Substitutions in a minibinder against a bacterial RNA-binding protein

The target is a bacterial RNA-binding protein, or one domain of it: MNFIPAGKTLHDLTFSLAGSKYKELVILAFGWKMLLGELLAERTSLRKLEKNILFVSVKNNIWMQELVLRKSEIIKDVKRKYNIQLKNIIFSLDWANNEK

The starting design is a helical minibinder of 93 residues: EKDIFDLLFEFEKMDEEEQEKTLDELIKILKNKGAKKKILKKLENTLKTARKYYTEKMKKAKNEEDKKIIKEERRKVWKYAFFALLLMLEEQQ

In silico complex, binder last:
């Protein structure tokens, strides 16, 4: 008895459509939480990936300070876990139209 | 100008009903543009199967903890569907 969830089908379809051009964007969109853990992932949001620079909005200044201190570690972890070499990560305070 | 991440961010903020409506609207747009019909049909059929699967899982859920897990899994699946639709739209431009 085999189980093939619709999720795997959509995952495989998404990566097939992404090709090499969008592969890194897909990996980061779905891998961010696992890389940072729930606490930091809930207080961040990926905004864009442009020329290997990842733009991340952050909930407030307290979380910004933590993330800035960990920037080089995060870049190394992204390379280690996903084989993606980021040139930089830009953190900003423009969280979701500044709703909080 | 909106990036794919900006669109994903907005999609993730939607409730389940809004997400469903958004997916349906994207599928409609791609049909009107004449997108590759086989891939779009496969995505539509897969979503139909997923809706049935999660409806059944929610009916069998015994507590709120199980319901949270099912909803989280469903949102991940919907996110893949949304991403696939955005990539199809990007190819048409």
């Amino acid at each position: 008895m085999n189980f093939i969830p619709a999720g795997k089908t959509l995952h495989d379809l998404t990566f097939s459509l992404a090709g090499s051009k969008y592969k890194e964007l897909v990996i980061l969109a779905f891998g961010w939480k696992m890389l940072l853990g729930e606490l930091l992932a809930e207080r961040t949001s990926l905004r864009k990936l442009e020329k290997n620079i990842l733009f991340v909005s952050v909930k407030n200044n307290i979380w910004m300070q933590e993330l800035v201190l960990r920037k080089s570690e995060i870049i190394k972890d992204v390379k280690r876990k996903y084989n993606i070499q980021l040139k930089n990560i830009i953190f900003s305070l423009d969280w979701a139209n500044n709703e909080k | 100008e909106k990036d794919i991440f900006d669109l994903l961010f907005e999609f993730e903020k939607m409730d389940e009903e809004e997400q469903e409506k958004t997916l349906d609207e994207l599928i409609k747009i791609l049909k009107n543009k004449g997108a590759k019909k086989k891939i779009l049909k496969k995505l539509e059929n897969t979503l139909k199967t997923a809706r049935k699967y999660y409806t059944e899982k929610m009916k069998k859920a015994k507590n709120e903890e199980d319901k949270k897990i099912i909803k989280e899994e469903r949102r991940k699946v919907w996110k893949y569907a949304f991403f696939a639709l955005l990539l199809m739209l990007e190819e048409q431009q």

The site is largely helical and nonpolar. Binder helix 1 lies against target Tyr22, Leu25, Ala29 and a strand that includes Ser45, Leu46 and Arg47. Helix 3 meets target Ala6, Thr9, Leu10 and Leu13, while helix 4 runs past target Leu10, Thr14, Leu17, Tyr22 and Phe30. All structures and outcomes here come from a prediction model rather than measurement, so real binding may differ. Each variant is made from, and compared with, the best design so far, called the parent.

1. Binder Leu8, which grazes target Ala29, changes to Phe, and Thr46, which rests on target Ala6, Thr9 and Leu10, changes to Ala. The variant ranks better and becomes the parent. Phe8 lies against target Ala29 and Phe30, and Ala46 keeps the neighbours of the threonine. The ring may add buried surface and the alanine may let helix 3 sit closer, but their contributions cannot be separated.

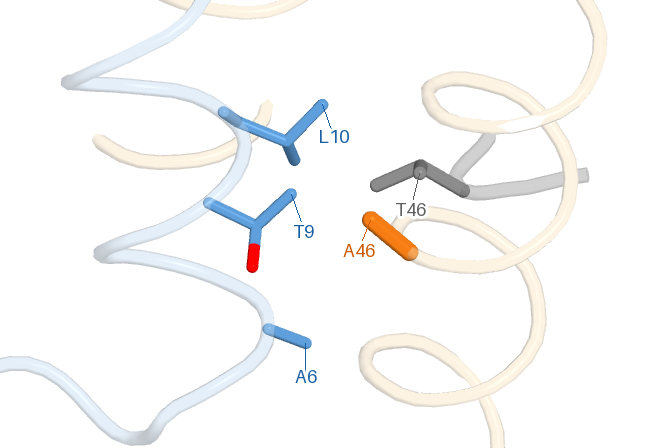
Thr46 to Ala beside target Ala6, Thr9 and Leu10, with the old side chain in gray, the new one in orange and target residues in blue. Here and below, any dashes link polar atoms that lie close in one sampled model; the text goes by what most predictions agree on, which may be fewer bonds.

2. Glu91 to Asn alters a helix 4 residue in marginal contact with target Leu17. The model scores the variant level with the parent, which is kept. Asn91 forms a hydrogen bond to the backbone of target Leu17. At the edge of the interface, such a bond probably offers little over a bond to water.

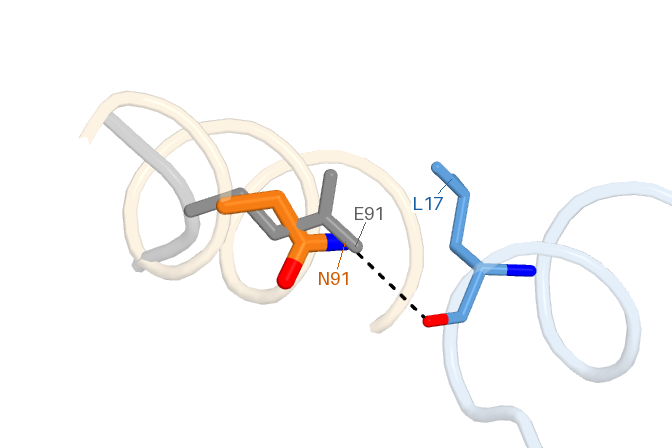
Glu91 to Asn beside target Leu17.

3. Ile29 to Tyr, at a helix 2 position with no lasting target contact, is paired with Ile39 to Lys, where the isoleucine brushes target Leu13 and Leu17. The pair is predicted to be tolerated, without gain, and is not carried forward. Tyr29 stays clear of the target, while Lys39 lies along both leucines. Its hydrocarbon stem can plausibly cover them while the charged tip remains in solvent.

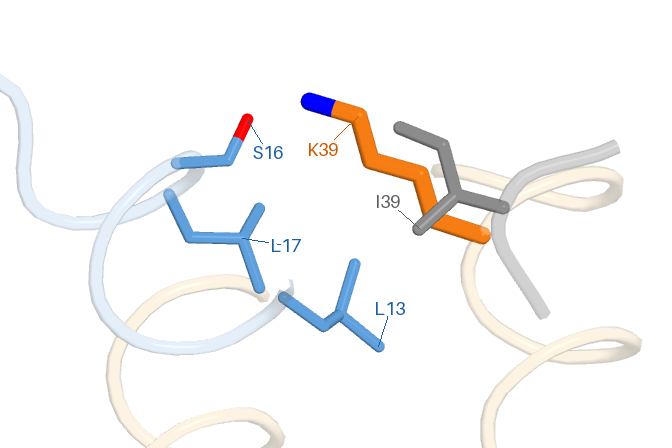
Ile39 to Lys with target Leu13, Ser16 and Leu17.

4. Binder Leu47, lightly touching target Leu10, becomes Thr, and Leu87, set against target Leu17, Ala18 and Tyr22, becomes Glu. By the model, this variant is far less likely to bind, and it is dropped. The binder can no longer be placed reliably, so its new contacts are unknown. A carboxylate on the nonpolar patch is a likely cause, although Thr47 could also weaken the binder's own packing.

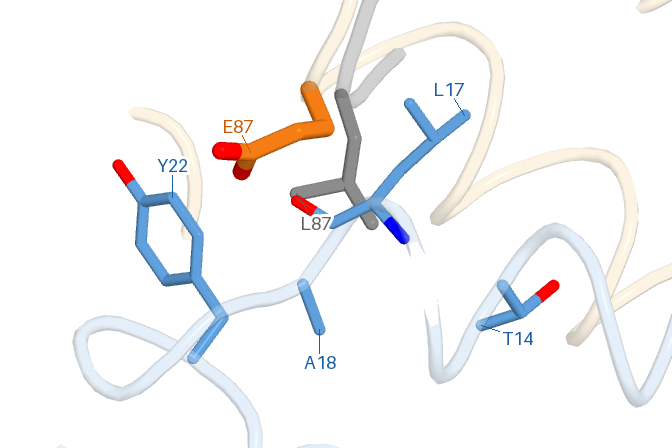
Leu87 to Glu with target Thr14, Leu17, Ala18 and Tyr22.

5. Phe83 to Lys replaces a helix 4 ring surrounded by target Thr14, Leu25, Val26, Ala29 and Phe30. The substitution is predicted to be severely damaging, and the parent stands. The model finds no trustworthy arrangement of the complex. This pocket offers no acidic partner, so burying a positive charge there is probably too costly.

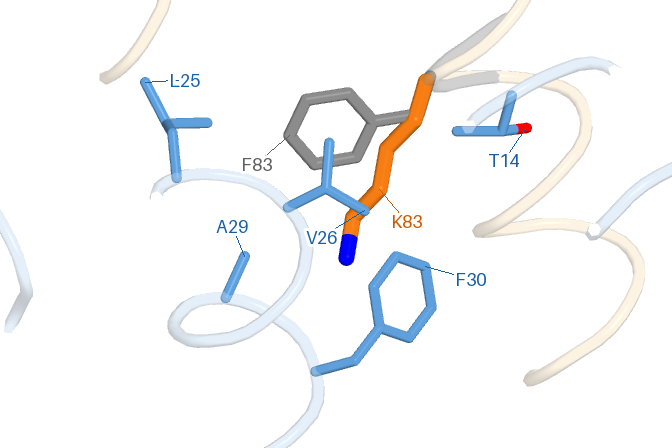
Phe83 to Lys, with the variant laid onto the parent's pose, among target Thr14, Leu25, Val26, Ala29 and Phe30.

6. Phe5 to Ala removes a helix 1 ring that contacts target Leu25, Ala29, Leu46, Arg47 and Lys48. The variant scores above the parent and replaces it. Ala5 still reaches target Leu25, Leu46 and Arg47, and binder Phe9 gains contact with target Ser45. The ring may fit awkwardly in this particular parent, so that a methyl group lets the helix settle against the strand.

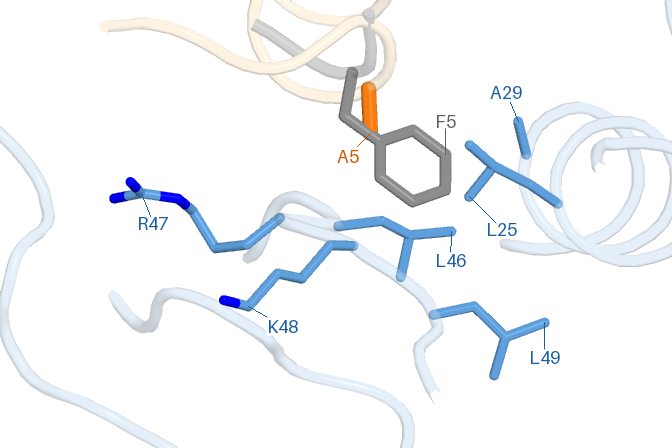
Phe5 to Ala near target Leu25, Ala29, Leu46, Arg47 and Lys48.

7. Ala5 to Lys puts a long, charged side chain at the position facing target Leu25, Leu46 and Arg47. The variant is predicted to bind far worse and is discarded. The binder moves on the target, Lys5 makes no lasting contact, and binder Ile4 and Phe8 lose their hold on target Tyr22, Ala29 and Phe30. A positive charge seems ill suited to a spot between leucines and next to an arginine.

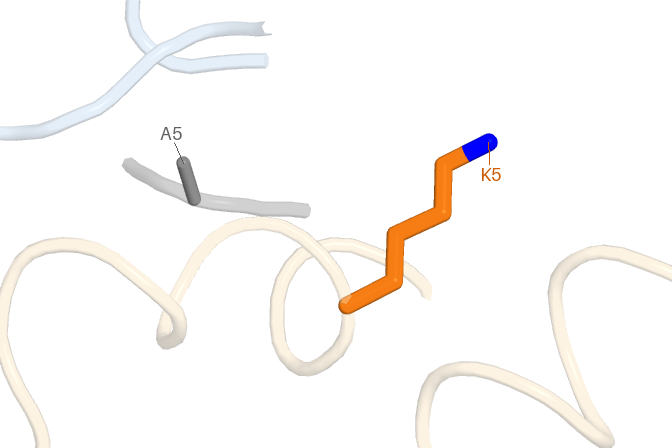
Ala5 to Lys, with the parent binder laid onto the new pose and no target residue near enough to draw.

8. Binder Ile4, which leans on target Tyr22, changes to Asn, and Ala84, which faces target Thr14, changes to Val. The variant ranks far worse, leaving the parent in place. Asn4 leaves the target, while Val84 touches target Leu13, Thr14 and Leu17. Binder Ala5 also loses target Leu25 and Leu46, and Phe8 loses target Phe30. Helix 1 may have lost a nonpolar anchor, or the branched valine may crowd a close approach between helices.

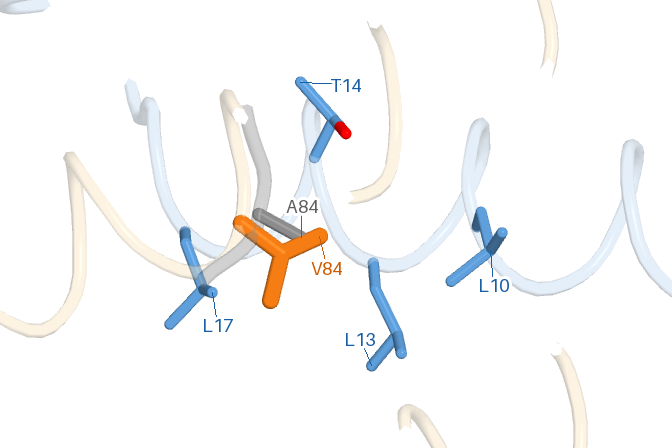
Ala84 to Val with target Leu10, Leu13, Thr14 and Leu17.

9. Leu43 to Ala shortens a side chain resting on target Leu10, and Phe83 to Met replaces the ring among target Thr14, Leu25, Val26 and Phe30. Together they are predicted to be advantageous, and both pass into the new parent. Ala43 only skims target Leu10 and Leu13. Met83 keeps target Thr14, Val26 and Phe30 but gives up Leu25. Methionine is flexible and, unlike lysine, uncharged, so it may fill the pocket with less strain, though the gain could equally come from Ala43.

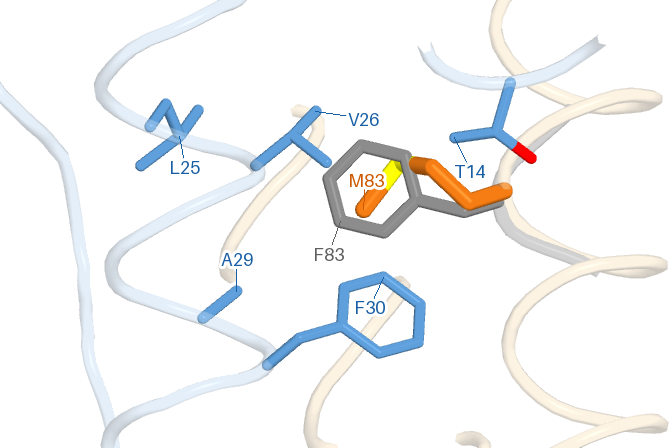
Phe83 to Met among target Thr14, Leu25, Val26, Ala29 and Phe30.

10. Glu91 to Asn is tested in this parent, where the glutamate still only grazes target Leu17. The ranking is essentially unchanged, and Glu91 stays. The hydrogen bond to the backbone of target Leu17 reappears, again apparently too peripheral to matter.

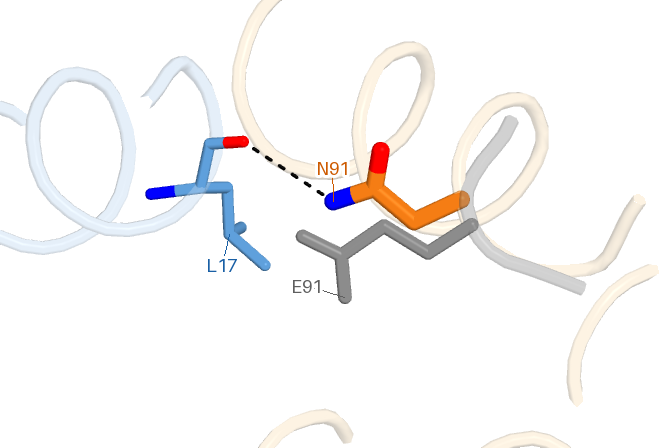
Glu91 to Asn next to target Leu17.

11. Ala5 to Phe restores the starting residue where the alanine touches target Leu25, Leu46 and Arg47. This variant is more likely to bind, by the model, and becomes the parent. The ring now sits among target Tyr22, Leu25, Val26, Ala29 and Leu46 instead of reaching toward Arg47 and Lys48, and binder Asp6 gains a hydrogen bond to target Ser45. Only Ala43 and Met83 distinguish this design from the one in which removing the ring helped. A plausible reading is that Met83, having withdrawn from target Leu25, leaves room for Phe5 in a more nonpolar seat.

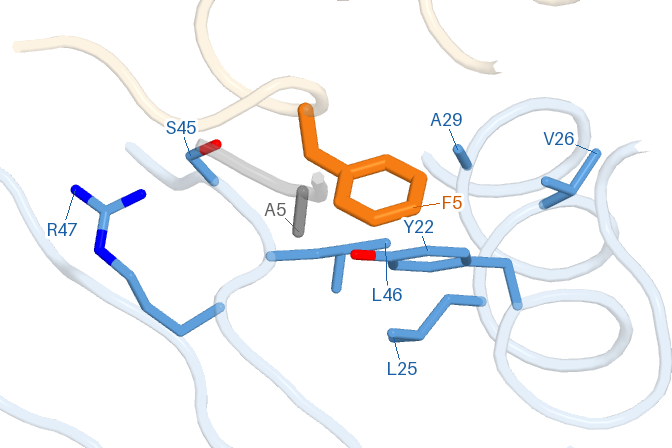
Ala5 to Phe with target Tyr22, Leu25, Val26, Ala29, Leu46 and Arg47.

12. Binder Phe8, lying on target Ala29 and Phe30, becomes Ile, and Glu73, a helix 4 residue with no regular target contact, becomes Pro. The variant scores far below the parent and is set aside. Ile8 makes only glancing contact with target Leu25 and Ala29, and Pro73 with target Asn2. Binder Phe5 slips from target Tyr22 and Val26 toward Arg47, and the bond from Asp6 to target Ser45 is lost. Isoleucine may be too short to reach target Phe30, while proline may distort helix 4.

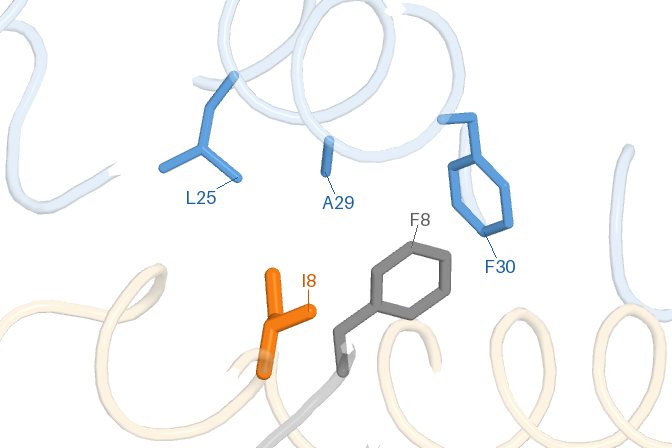
Phe8 to Ile beside target Leu25, Ala29 and Phe30.

13. Met58 to Leu, at a helix 3 position off the interface, accompanies Glu91 to Asn at the fringe near target Leu17. The model finds the variant about as likely to bind as the parent, so neither substitution is retained. Leu58 remains away from the target, and Asn91 makes its usual bond to the Leu17 backbone. Neither appears to affect the central packing.

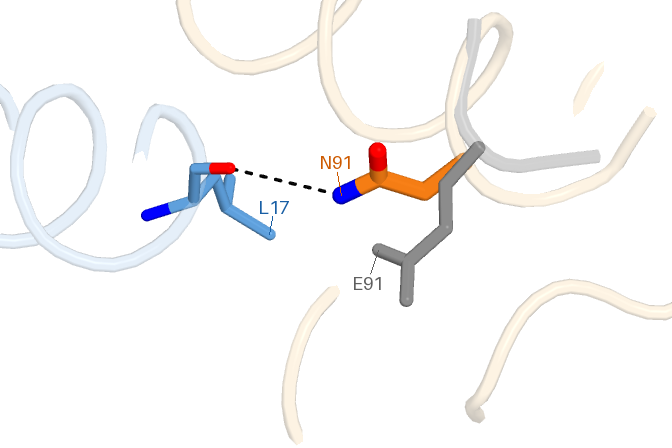
Glu91 to Asn alongside target Leu17.

14. Phe5 to Tyr adds a hydroxyl to the ring enclosed by target Tyr22, Leu25, Val26, Ala29 and Leu46. The variant is predicted to bind much worse, and Phe5 is kept. Tyr5 holds on to target Tyr22 and Leu25 but loses Val26, Ala29 and Leu46, and binder Phe9 parts from target Ser45. The pocket probably has neither room nor a polar partner for the hydroxyl, which would force the ring outward.

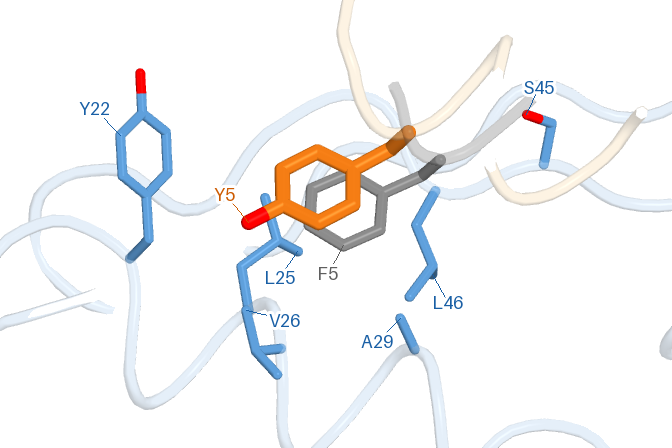
Phe5 to Tyr with target Tyr22, Leu25, Val26, Ala29, Ser45 and Leu46.

15. Phe8 to Met replaces the ring on target Ala29 and Phe30, and Lys42 to Ile replaces a side chain stretched along target Thr9 and Leu13. The combination is predicted to be strongly damaging and is not adopted. Met8 just reaches target Phe30, and Ile42 just reaches target Thr9. As in variant 12, binder Phe5 loses target Tyr22 and Val26, and Asp6 loses its bond to target Ser45. The shared pattern suggests that Phe8 helps seat helix 1, although neither variant changes it alone.

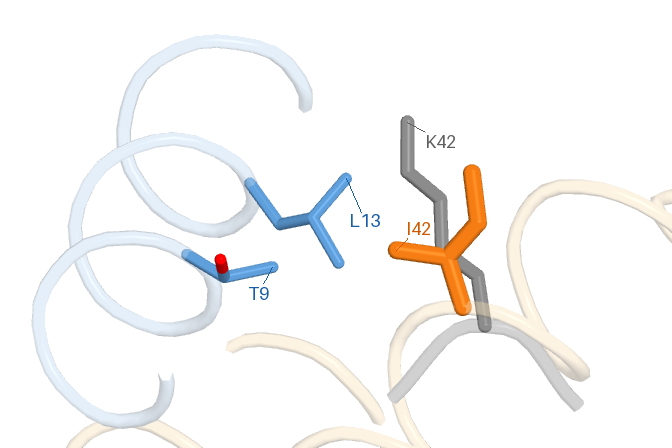
Lys42 to Ile beside target Thr9 and Leu13.

16. Glu16 to Ala removes a charge from a helix 2 position that has no consistent contact with the target. The variant ranks worse, and the parent is unchanged. Ala16 does not meet the target either, so the contacts leave this result unexplained.

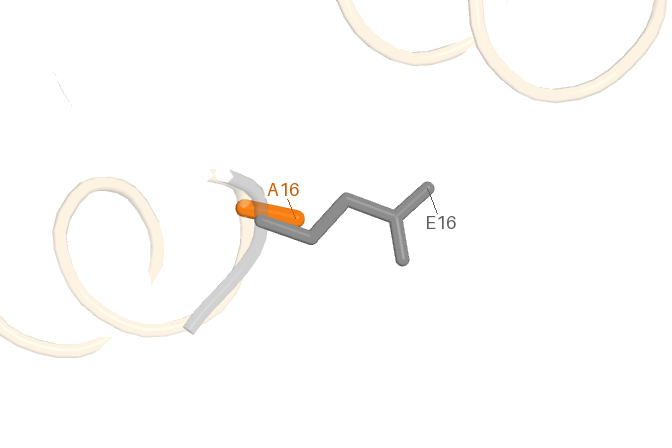
Glu16 to Ala, with no target residue close enough to be drawn.

17. Binder Tyr80 changes to Phe and Leu87 to Ile. The tyrosine contacts target Phe3, Leu10, His11, Thr14 and Phe30, and the leucine contacts target Thr14, Leu17, Ala18 and Tyr22. The variant scores below the parent and is not taken forward. Phe80 keeps the same neighbours, along with a hydrogen bond from its backbone to target Thr14. Ile87 loses target Thr14, and binder Glu90 no longer rests against target Tyr22. The earlier branch point of isoleucine may fit less well, but a role for the missing hydroxyl cannot be excluded.

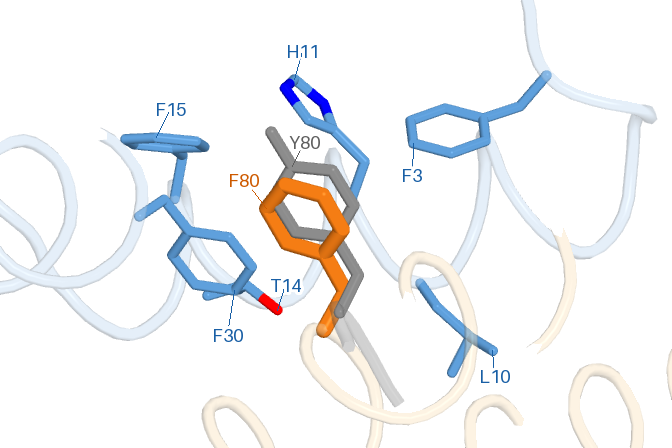
Tyr80 to Phe among target Phe3, Leu10, His11, Thr14, Phe15 and Phe30.

The best design overall is variant 11, which ranks far better than the start and has a confidently predicted interface. It carries Leu8 to Phe, Leu43 to Ala, Thr46 to Ala and Phe83 to Met, with position 5 back at Phe.

Its sequence is: EKDIFDLFFEFEKMDEEEQEKTLDELIKILKNKGAKKKILKKAENALKTARKYYTEKMKKAKNEEDKKIIKEERRKVWKYAFMALLLMLEEQQ

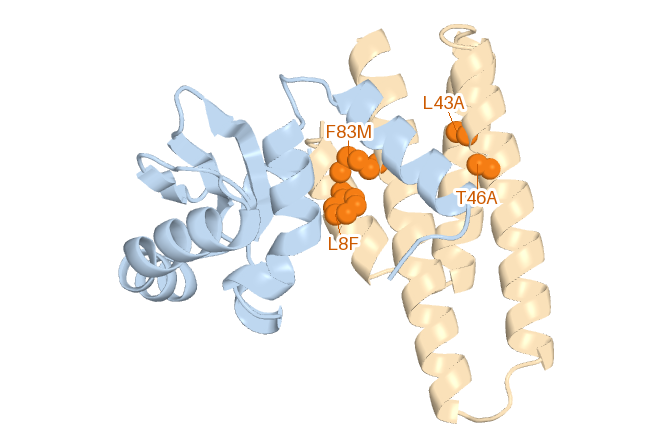
The final complex, with the target in pale blue, the binder in pale orange and side chains that differ from the start as orange spheres.

The predictions favor a close-fitting, nonpolar face built mainly from binder helices 1 and 4. Helix 1 does best with Phe5 in the pocket around target Leu25, Val26 and Leu46, and with Phe8 over target Ala29 and Phe30. Ile4 covers target Tyr22, and Asp6 pairs with target Ser45 and Arg47 at the polar rim. On helix 4, the favored design places aromatic Tyr80, flexible Met83, small Ala84 and aliphatic Leu87 around target Thr14. Helix 3 presents small side chains at 43 and 46 and the long stem of Lys42. Many of these preferences rest on paired substitutions, and the best size at position 5 depends on the rest of the binder.

The predictions argue most clearly against lysine at binder positions 5 and 83 and a hydroxyl on the ring at 5. Less directly, they disfavor polar residues at 4 and 87 and loss of the ring at 8. An extra hydrogen bond at peripheral position 91 brings no predicted benefit, so the model favors getting the buried nonpolar side chains to fit together over adding polar contacts at the edge.